Mutations in a minibinder against a bacterial peroxiredoxin

The target is a thioredoxin-dependent peroxiredoxin from Betaproteobacteria, possibly one domain of it.

Target sequence: MTRRILARLAAFGLASIGLSPALAALDIGDPVPKFTATAALGGKAFTYSLADALAKGPVVVYFFPAAGTTDCNIEAHAFAEAMEQFEAVGASVIGVSADDIETLKDFSVKQCQSKFPVAADRSKVVIEGFDAVMQTRPDFANRLSYVVAPNGTVAYYYQNLNPDKHVERMLNALKALPKQTAQR

Starting binder sequence: QDGDGEFTEEDRRRIFAILRIQRRMLKRRGASSYAEASEADRAFIRDFADRELAALRDKLSDDDIDELLEAL

A model of the two together, with the target as the first chain:
């Protein structure tokens, strides 16, 4: 079949997508997948929409390996304790893992303190779309956090299996965002 | 032709980001290309493209998406 679409993409310059070397993960300035997913908040399931959340402000999307493990509990608690700080800068938070929704309902109450939702990504379509697969344990998400600007692009990311710095790094990145000019 | 509309820089950036993500999806599945991936893996990658490029469907036909994926 013809290479019509590749020629159209190359009309501005050379595009060798099929021939390019391995590209980096989502990087600063890249648009993110605007997913929908089943999520739990305060023990209740609902359909989460990243697009709807971004219409209200920047979003922290954080990935964690498995609900109920020590480091995941520490991180969820830290995000929950900081939710007033996120809200003060107009941000919301969504956690994502490959756990099932019933596991995440309990996690959303006990560890997330009903302060922010967590999305069940059993298929890993969200985890893969954010390049957040744990390389050594591919059934699990990595510990990786993104600040997504309201225009749907990556403003910052931080990857570290140690849970201790994710909240601080997300808050610092949010405070460094250009001020929104949108009227409220 | 439908696909003759000019892509903006924003459109190109979105298309390229999706294709970078999908190349990593193929690599994790041990496929050297989309064409050589299993039927189940191709379906997963196509469904992802359909969702993430939905806003560009005034400029991208089904055949255009197929051509993009066959280049992976």
């Amino acid at each position: 079949m013809t290479r019509r679409i590749l020629a159209r993409l190359a009309a501005f310059g050379l595009a060798s997508i099929g021939l390019s070397p391995a590209l980096a993960a989502l990087d600063i300035g890249d648009p993110v997948p605007k997913f929908t997913a089943t999520a739990a908040l305060g023990g209740k399931a609902f359909t989460y929409s990243l697009a709807d959340a971004l219409a209200k402000g920047p979003v922290v999307v954080y990935f964690f390996p498995a609900a109920g493990t020590t480091d995941c509990n520490i991180e969820a608690h830290a995000f929950a304790e900081a939710m007033e700080q996120f809200e003060a800068v107009g941000a919301s938070v969504i956690g994502v893992s490959a756990d099932d929704i019933e596991t995440l309902k309990d996690f959303s109450v006990k560890q997330c303190q009903s302060k922010f939702p967590v999305a069940a990504d059993r298929s890993k379509v969200v985890i893969e779309g954010f390049d957040a697969v744990m390389q050594t344990r591919p059934d699990f998400a990595n510990r990786l956090s993104y600040v997504v600007a309201p225009n749907g692009t990556v403003a910052y990311y931080y990857q570290n299996l140690n849970p201790d710095k994710h909240v601080e790094r997300m808050l610092n990145a949010l405070k460094a965002l250009p001020k929104q000019t949108a009227q409220r | 032709q439908d696909g003759d509309g000019e892509f903006t820089e924003e459109d190109r950036r979105r298309i390229f980001a999706i294709l970078r993500i999908q190349r990593r999806m193929l690599k994790r599945r041990g496929a050297s290309s989309y064409a050589e991936a299993s039927e189940a893996d191709r379906a997963f990658i196509r469904d992802f493209a359909d969702r993430e490029l939905a806003a560009l469907r005034d400029k991208l036909s089904d055949d255009d998406i197929d051509e993009l994926l066959e280049a992976l």

All structures and effects on binding here are a model's estimates, and none has been measured.

Round 1 tries E52->V, in the binder's second helix. The change lowers predicted affinity relative to the starting design, our first incumbent. E52 rests against target P33 and hydrogen bonds to the backbone of target K34. Valine's side chain cannot form that bond, but the variant has no reliable placement on the target, so the cause is uncertain.

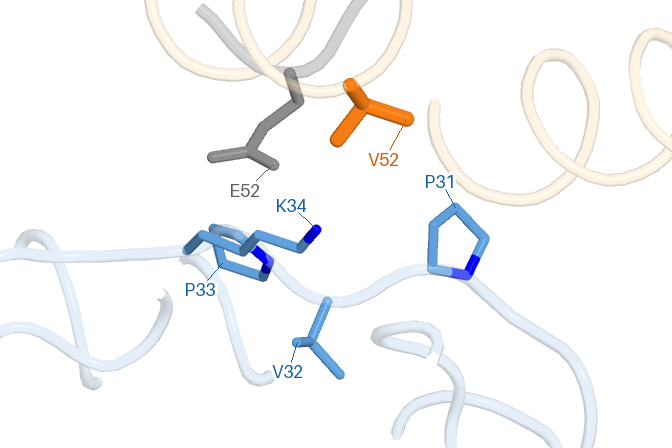
E52->V near target P31, V32, P33 and K34, with the old side chain gray, the new one orange and target residues blue. Throughout, dashed lines are the polar contacts of just the one model drawn; some don't hold up in repeat predictions, and the text doesn't count them.

Round 2 tries E67->W, in the third helix, and predicted binding is lower. E67 lies along target R3, R4 and I5 and hydrogen bonds to their backbone. A carboxylate suits the exposed backbone amides at the start of a helix, and a bulky indole is probably a poor substitute, though the variant's position is unresolved.

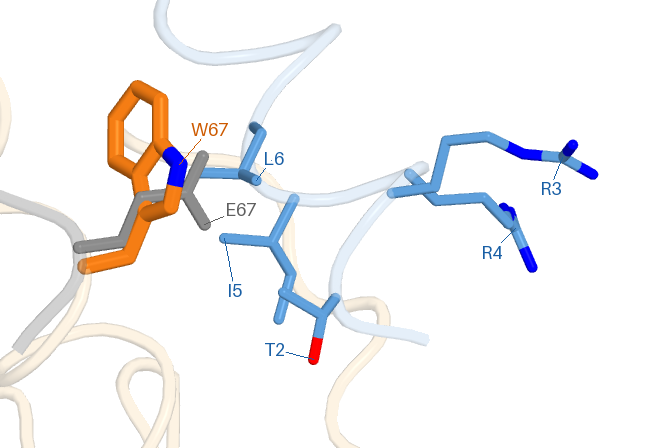
E67->W with target T2, R3, R4, I5 and L6.

Round 3 tries L68->M, also in the third helix. Of the two designs, the incumbent is the better predicted binder. L68 makes a hydrophobic contact with target I5. Methionine is nonpolar too, so leucine's branched shape may matter, but there is no dependable model of the variant complex to check this against.

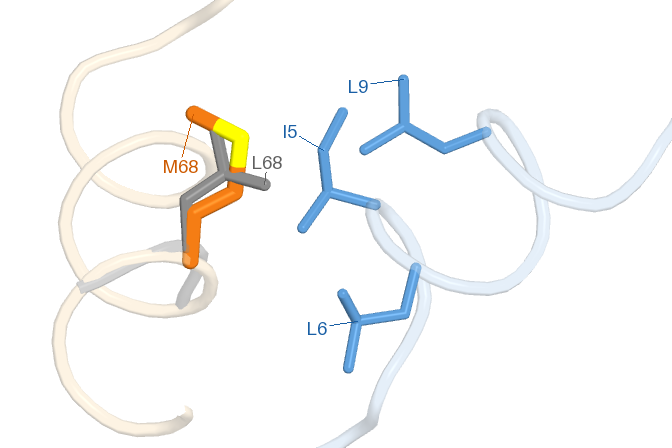
L68->M, overlaid on the earlier design's pose, with target I5, L6 and L9.

Round 4 tries Q1->Y, at the binder's N-terminus. Predicted recognition of the target is poorer than in the incumbent. Q1 has no lasting contact with the target, and the tyrosine variant cannot be placed with confidence. The contacts do not explain the loss.

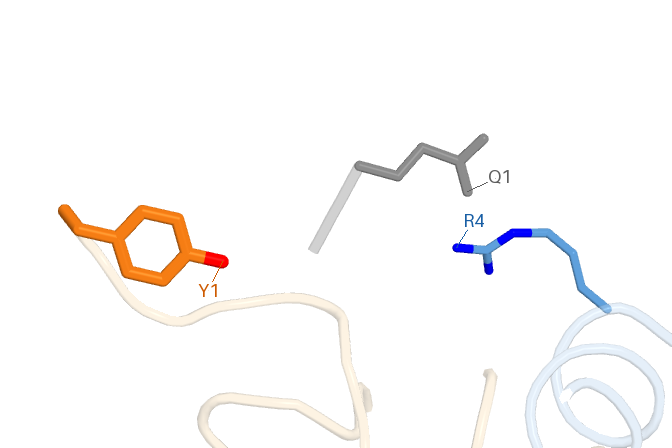
Q1->Y, overlaid on the earlier design's pose, with target R4.

Round 5 tries F7->Q, in the loop before the first helix, and the change decreases predicted affinity. F7 sits against I5, R8 and L9 on the target's N-terminal helix. The variant's binding geometry is uncertain, but a polar amide would be expected to cover this largely hydrophobic surface less well than a phenyl ring.

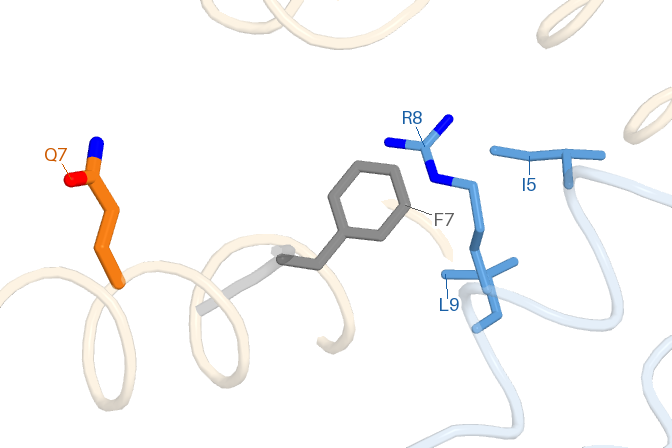
F7->Q, overlaid on the earlier design's pose, with target I5, R8 and L9.

Round 6 tries R28->F, late in the first helix. Modelled binding is lower. R28 forms salt bridges with target E128 and D131 and touches target V133. Phenylalanine puts a rigid, nonpolar ring beside these acids, which may suit them poorly. Again the model does not settle on a pose.

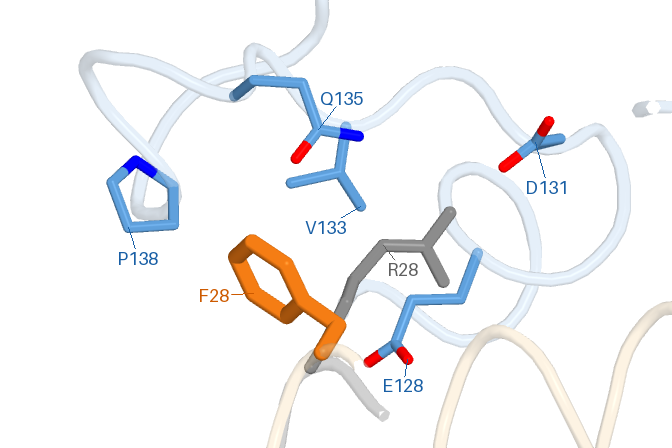
R28->F, overlaid on the earlier design's pose, with target E128, D131, V133, Q135 and P138.

Round 7 tries G5->S, in the N-terminal loop. Neither variant nor incumbent is clearly the better predicted binder. G5 hydrogen bonds to target R8 through its backbone, which serine could also do, although the variant's placement is too uncertain to confirm it. The starting design remains the incumbent.

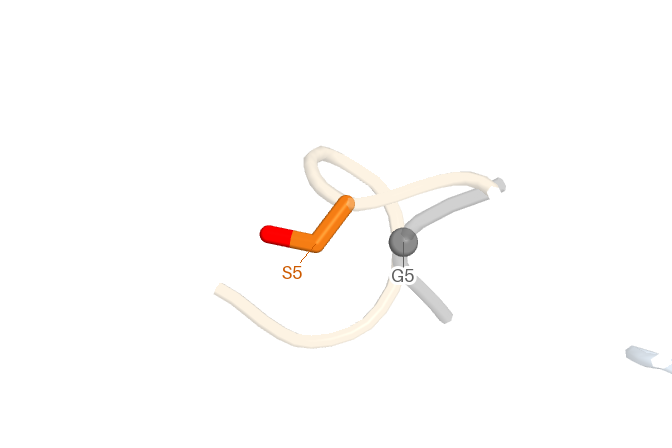
G5->S, with no target residue close enough to draw.

Round 8 tries R14->Y, in the first helix. Predicted recognition is greatly improved over the incumbent. R14 touches target P31 but holds its positive charge close to target K34. Tyrosine keeps the proline contact and removes the like-charge pairing. Relief of that repulsion is a likely reason for the gain, and aromatic rings also sit well against proline. R14->Y is carried forward.

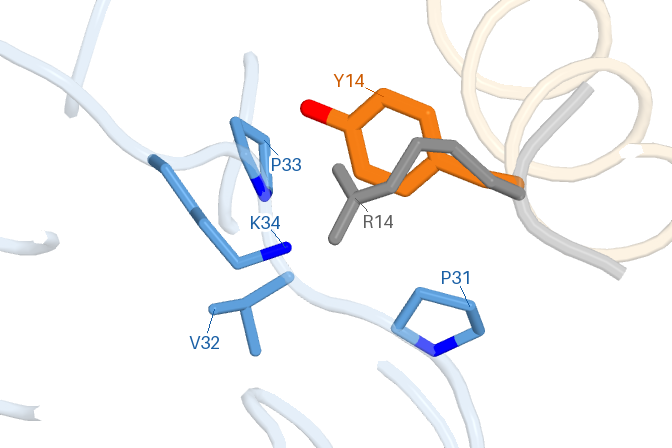
R14->Y with target P31, V32, P33 and K34.

Round 9 tries R51->Q, in the second helix, and the change reduces computed affinity. R51 has no persistent target contact, and glutamine only grazes target F35 and T36. Elsewhere, binder I21 reaches target L26, binder K27 reaches target L23, and binder R28 forms a salt bridge with target D131 that the current incumbent lacks. These added contacts do not account for the decline.

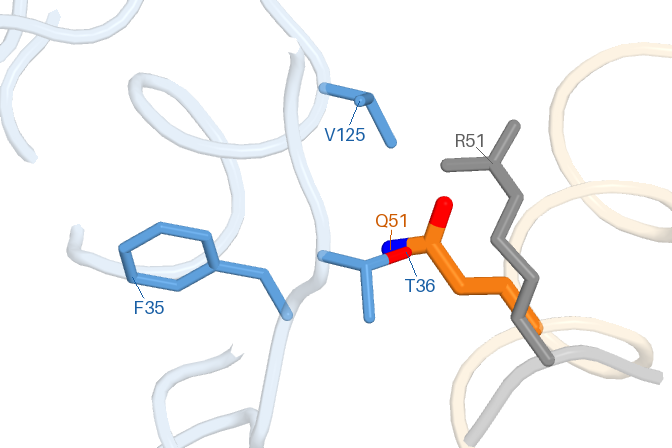
R51->Q with target F35, T36 and V125.

Round 10 tries R28->Y, and predicted binding is much lower. In this incumbent, R28 simply leans on target V133. Tyrosine keeps that contact, meets target E128 and hydrogen bonds to target D131, so lost contacts are not the explanation. Together with round 6, this suggests that an aromatic ring is unwelcome at this acidic patch, even with a hydroxyl attached.

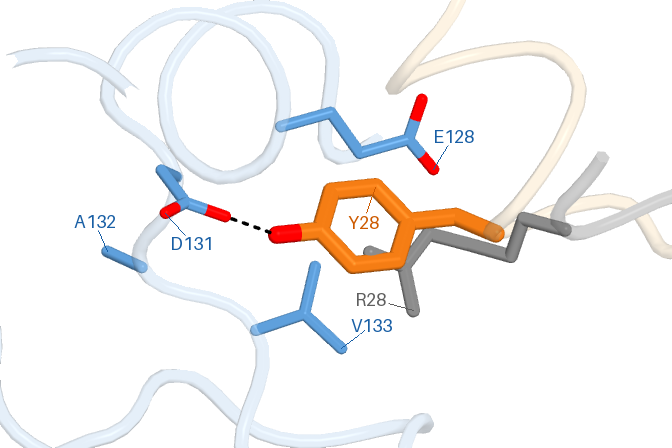
R28->Y with target E128, D131, A132 and V133.

Round 11 tries E52->V again, now alongside Y14. The incumbent is by far the better predicted binder. E52 still touches target P33 and hydrogen bonds to the backbone of target K34. With valine in its place, as in round 1, the model finds no convincing arrangement of the complex.

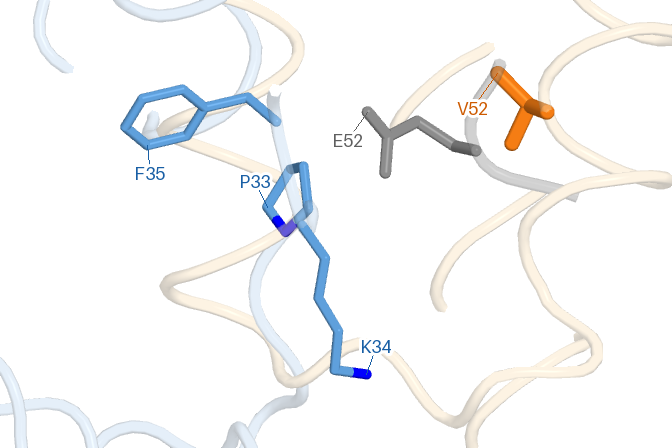
E52->V, overlaid on the earlier design's pose, with target P33, K34 and F35.

Round 12 tries E52->L. Predicted recognition is far poorer than in the incumbent. Leucine offers more nonpolar surface than valine but is equally unable to make glutamate's hydrogen bond to target K34, and its placement is also unresolved. This particular binder sequence may depend on that bond to hold its position.

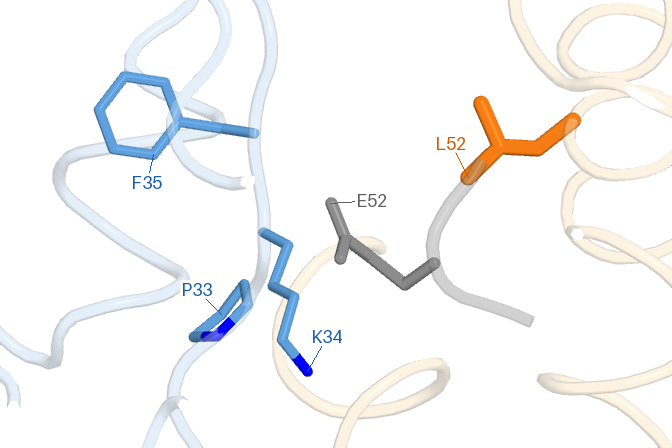
E52->L, overlaid on the earlier design's pose, with target P33, K34 and F35.

Round 13 tries K59->R, in the loop between the second and third helices. The change leaves predicted affinity about the same. Both residues hydrogen bond to target R8 through their backbone, so swapping one basic side chain for another probably matters little. The incumbent keeps K59.

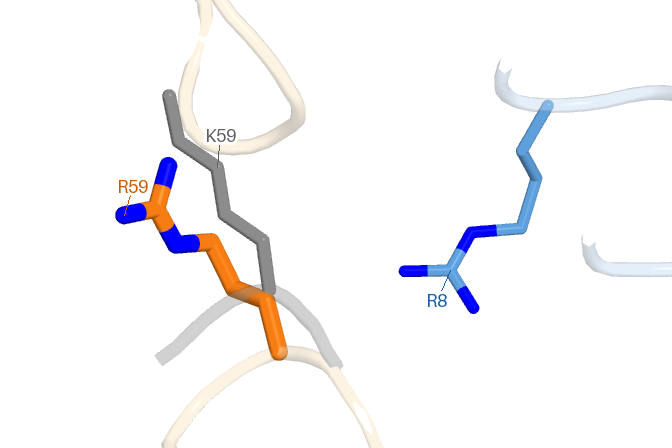
K59->R with target R8.

Round 14 tries Q22->M, in the first helix, and modelled binding is higher. Neither glutamine nor methionine makes sustained contact with the target, though binder F44 now reaches target S123. The effect is presumably indirect. Methionine favors helices and might adjust how the binder's own helices fit together, but the contacts do not establish this. Q22->M joins R14->Y in the incumbent.

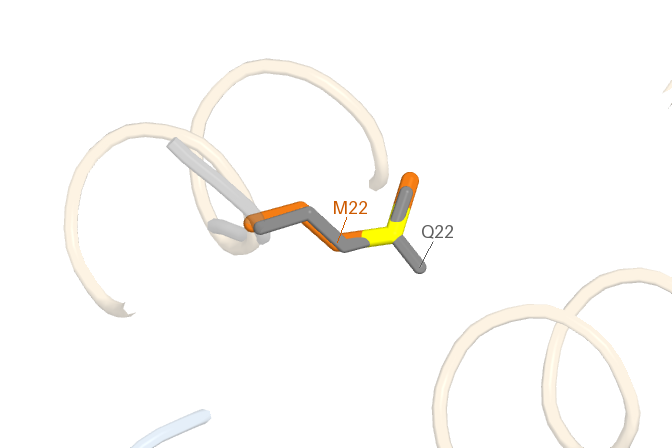
Q22->M, with no target residue close enough to draw.

Round 15 tries E52->V once more, now alongside Y14 and M22. Of the two designs, the variant is the better predicted binder. Valine gives up the hydrogen bond to the backbone of target K34 and lies against target P33, K34 and F35. Binder Y14 gains contact with target K34, binder I18 with target P33, and binder F44 with target K124. Meanwhile binder F16 leaves target L14, and binder R28 leaves target V133.

A closer nonpolar fit around target P33 plausibly makes up for the lost bond here. Yet the same mutation is unfavorable in rounds 1 and 11, and only M22 separates this variant from that of round 11. Valine's benefit therefore appears to depend on M22, for reasons the contacts leave open. E52->V is carried forward.

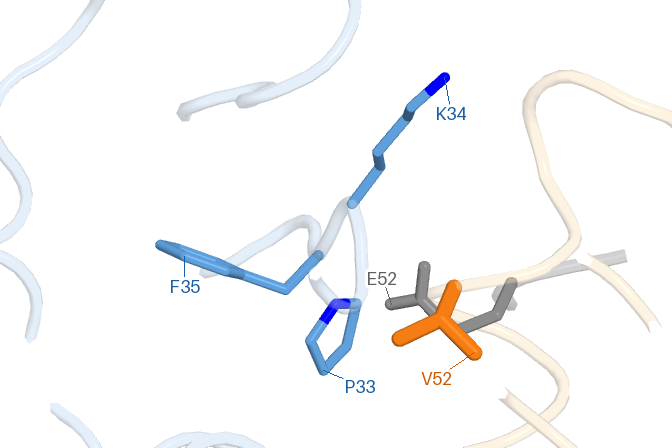
E52->V with target P33, K34 and F35.

Round 16 tries R28->M. Predicted recognition is about equal to the incumbent's. R28 now lies against target E128 and forms a salt bridge with it, whereas methionine makes no stable target contact. Binder F16 regains target L14. The salt bridge seems dispensable in this background, so the earlier losses with phenylalanine and tyrosine may owe more to their rings than to the missing charge. The incumbent keeps R28.

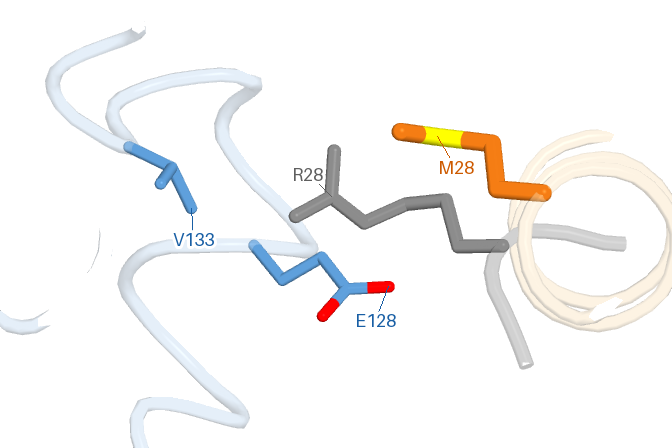
R28->M with target E128 and V133.

Round 17 tries F16->M, in the first helix. The change does not appreciably alter predicted affinity. F16 rests on target I17, which methionine only brushes. Loosening this hydrophobic contact apparently costs little, and F16 stays.

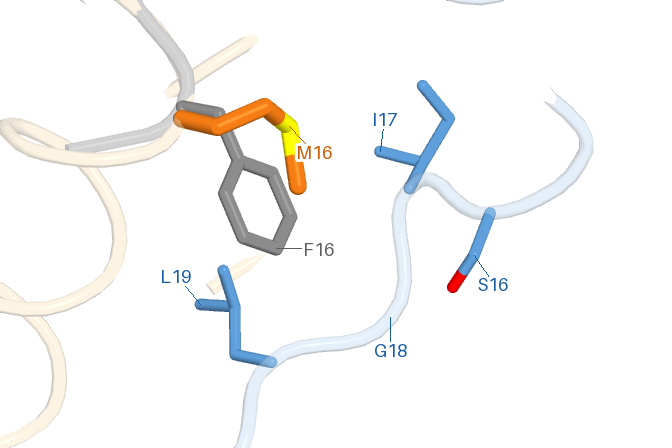
F16->M with target S16, I17, G18 and L19.

The best design overall comes from round 15 and carries R14->Y, Q22->M and E52->V. It is predicted to bind far better than the starting design, and its interface is modelled with confidence.

Final binder sequence: QDGDGEFTEEDRRYIFAILRIMRRMLKRRGASSYAEASEADRAFIRDFADRVLAALRDKLSDDDIDELLEAL

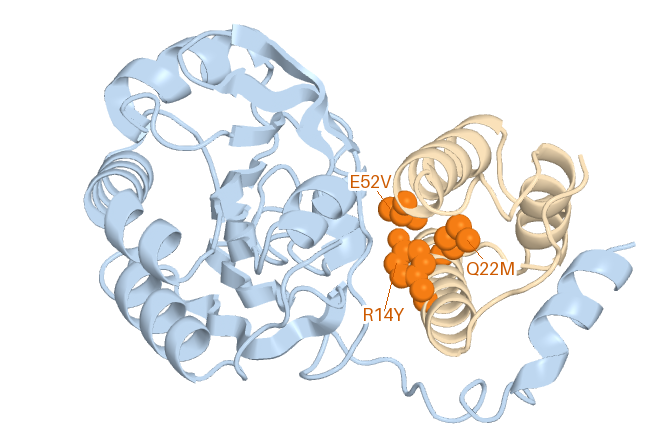
The final complex, with the target pale blue, the binder pale orange and the side chains that differ from the start as orange spheres.

Around target P31 to F35, the predictions favor an uncharged, largely hydrophobic binder surface. Binder A17 covers target P31, and binder I18, I21, F48 and V52 surround target P33. The largest gain comes from tyrosine at binder position 14, which in the final model lies against target K34 and hydrogen bonds to its backbone. A positive charge there is best avoided. At binder position 52, valine is favored with Y14 and M22 both present, while glutamate does better than either valine or leucine in the designs lacking M22.

Along the target's N-terminal helix, the predictions favor keeping the aromatic F7, the branched L68 and the acidic E67 of the binder. In the final model all of these touch target I5. Binder I15 and L60 extend the nonpolar cover, and binder D64 forms a salt bridge with target R8, though those positions are untested.

Near target V125 and E128, binder F44 and F48 supply aromatic contacts and binder R28 and R29 supply complementary charge. The predictions favor a flexible side chain at binder position 28, either arginine or methionine, over an aromatic ring. They also favor arginine over glutamine at binder position 51, which in the final model hydrogen bonds to the backbone of target T36. Binder positions 5, 16 and 59 tolerate the modest swaps tried. Added contacts alone are a poor guide against this target, and a rejected mutation can be worth retesting once the rest of the binder has changed.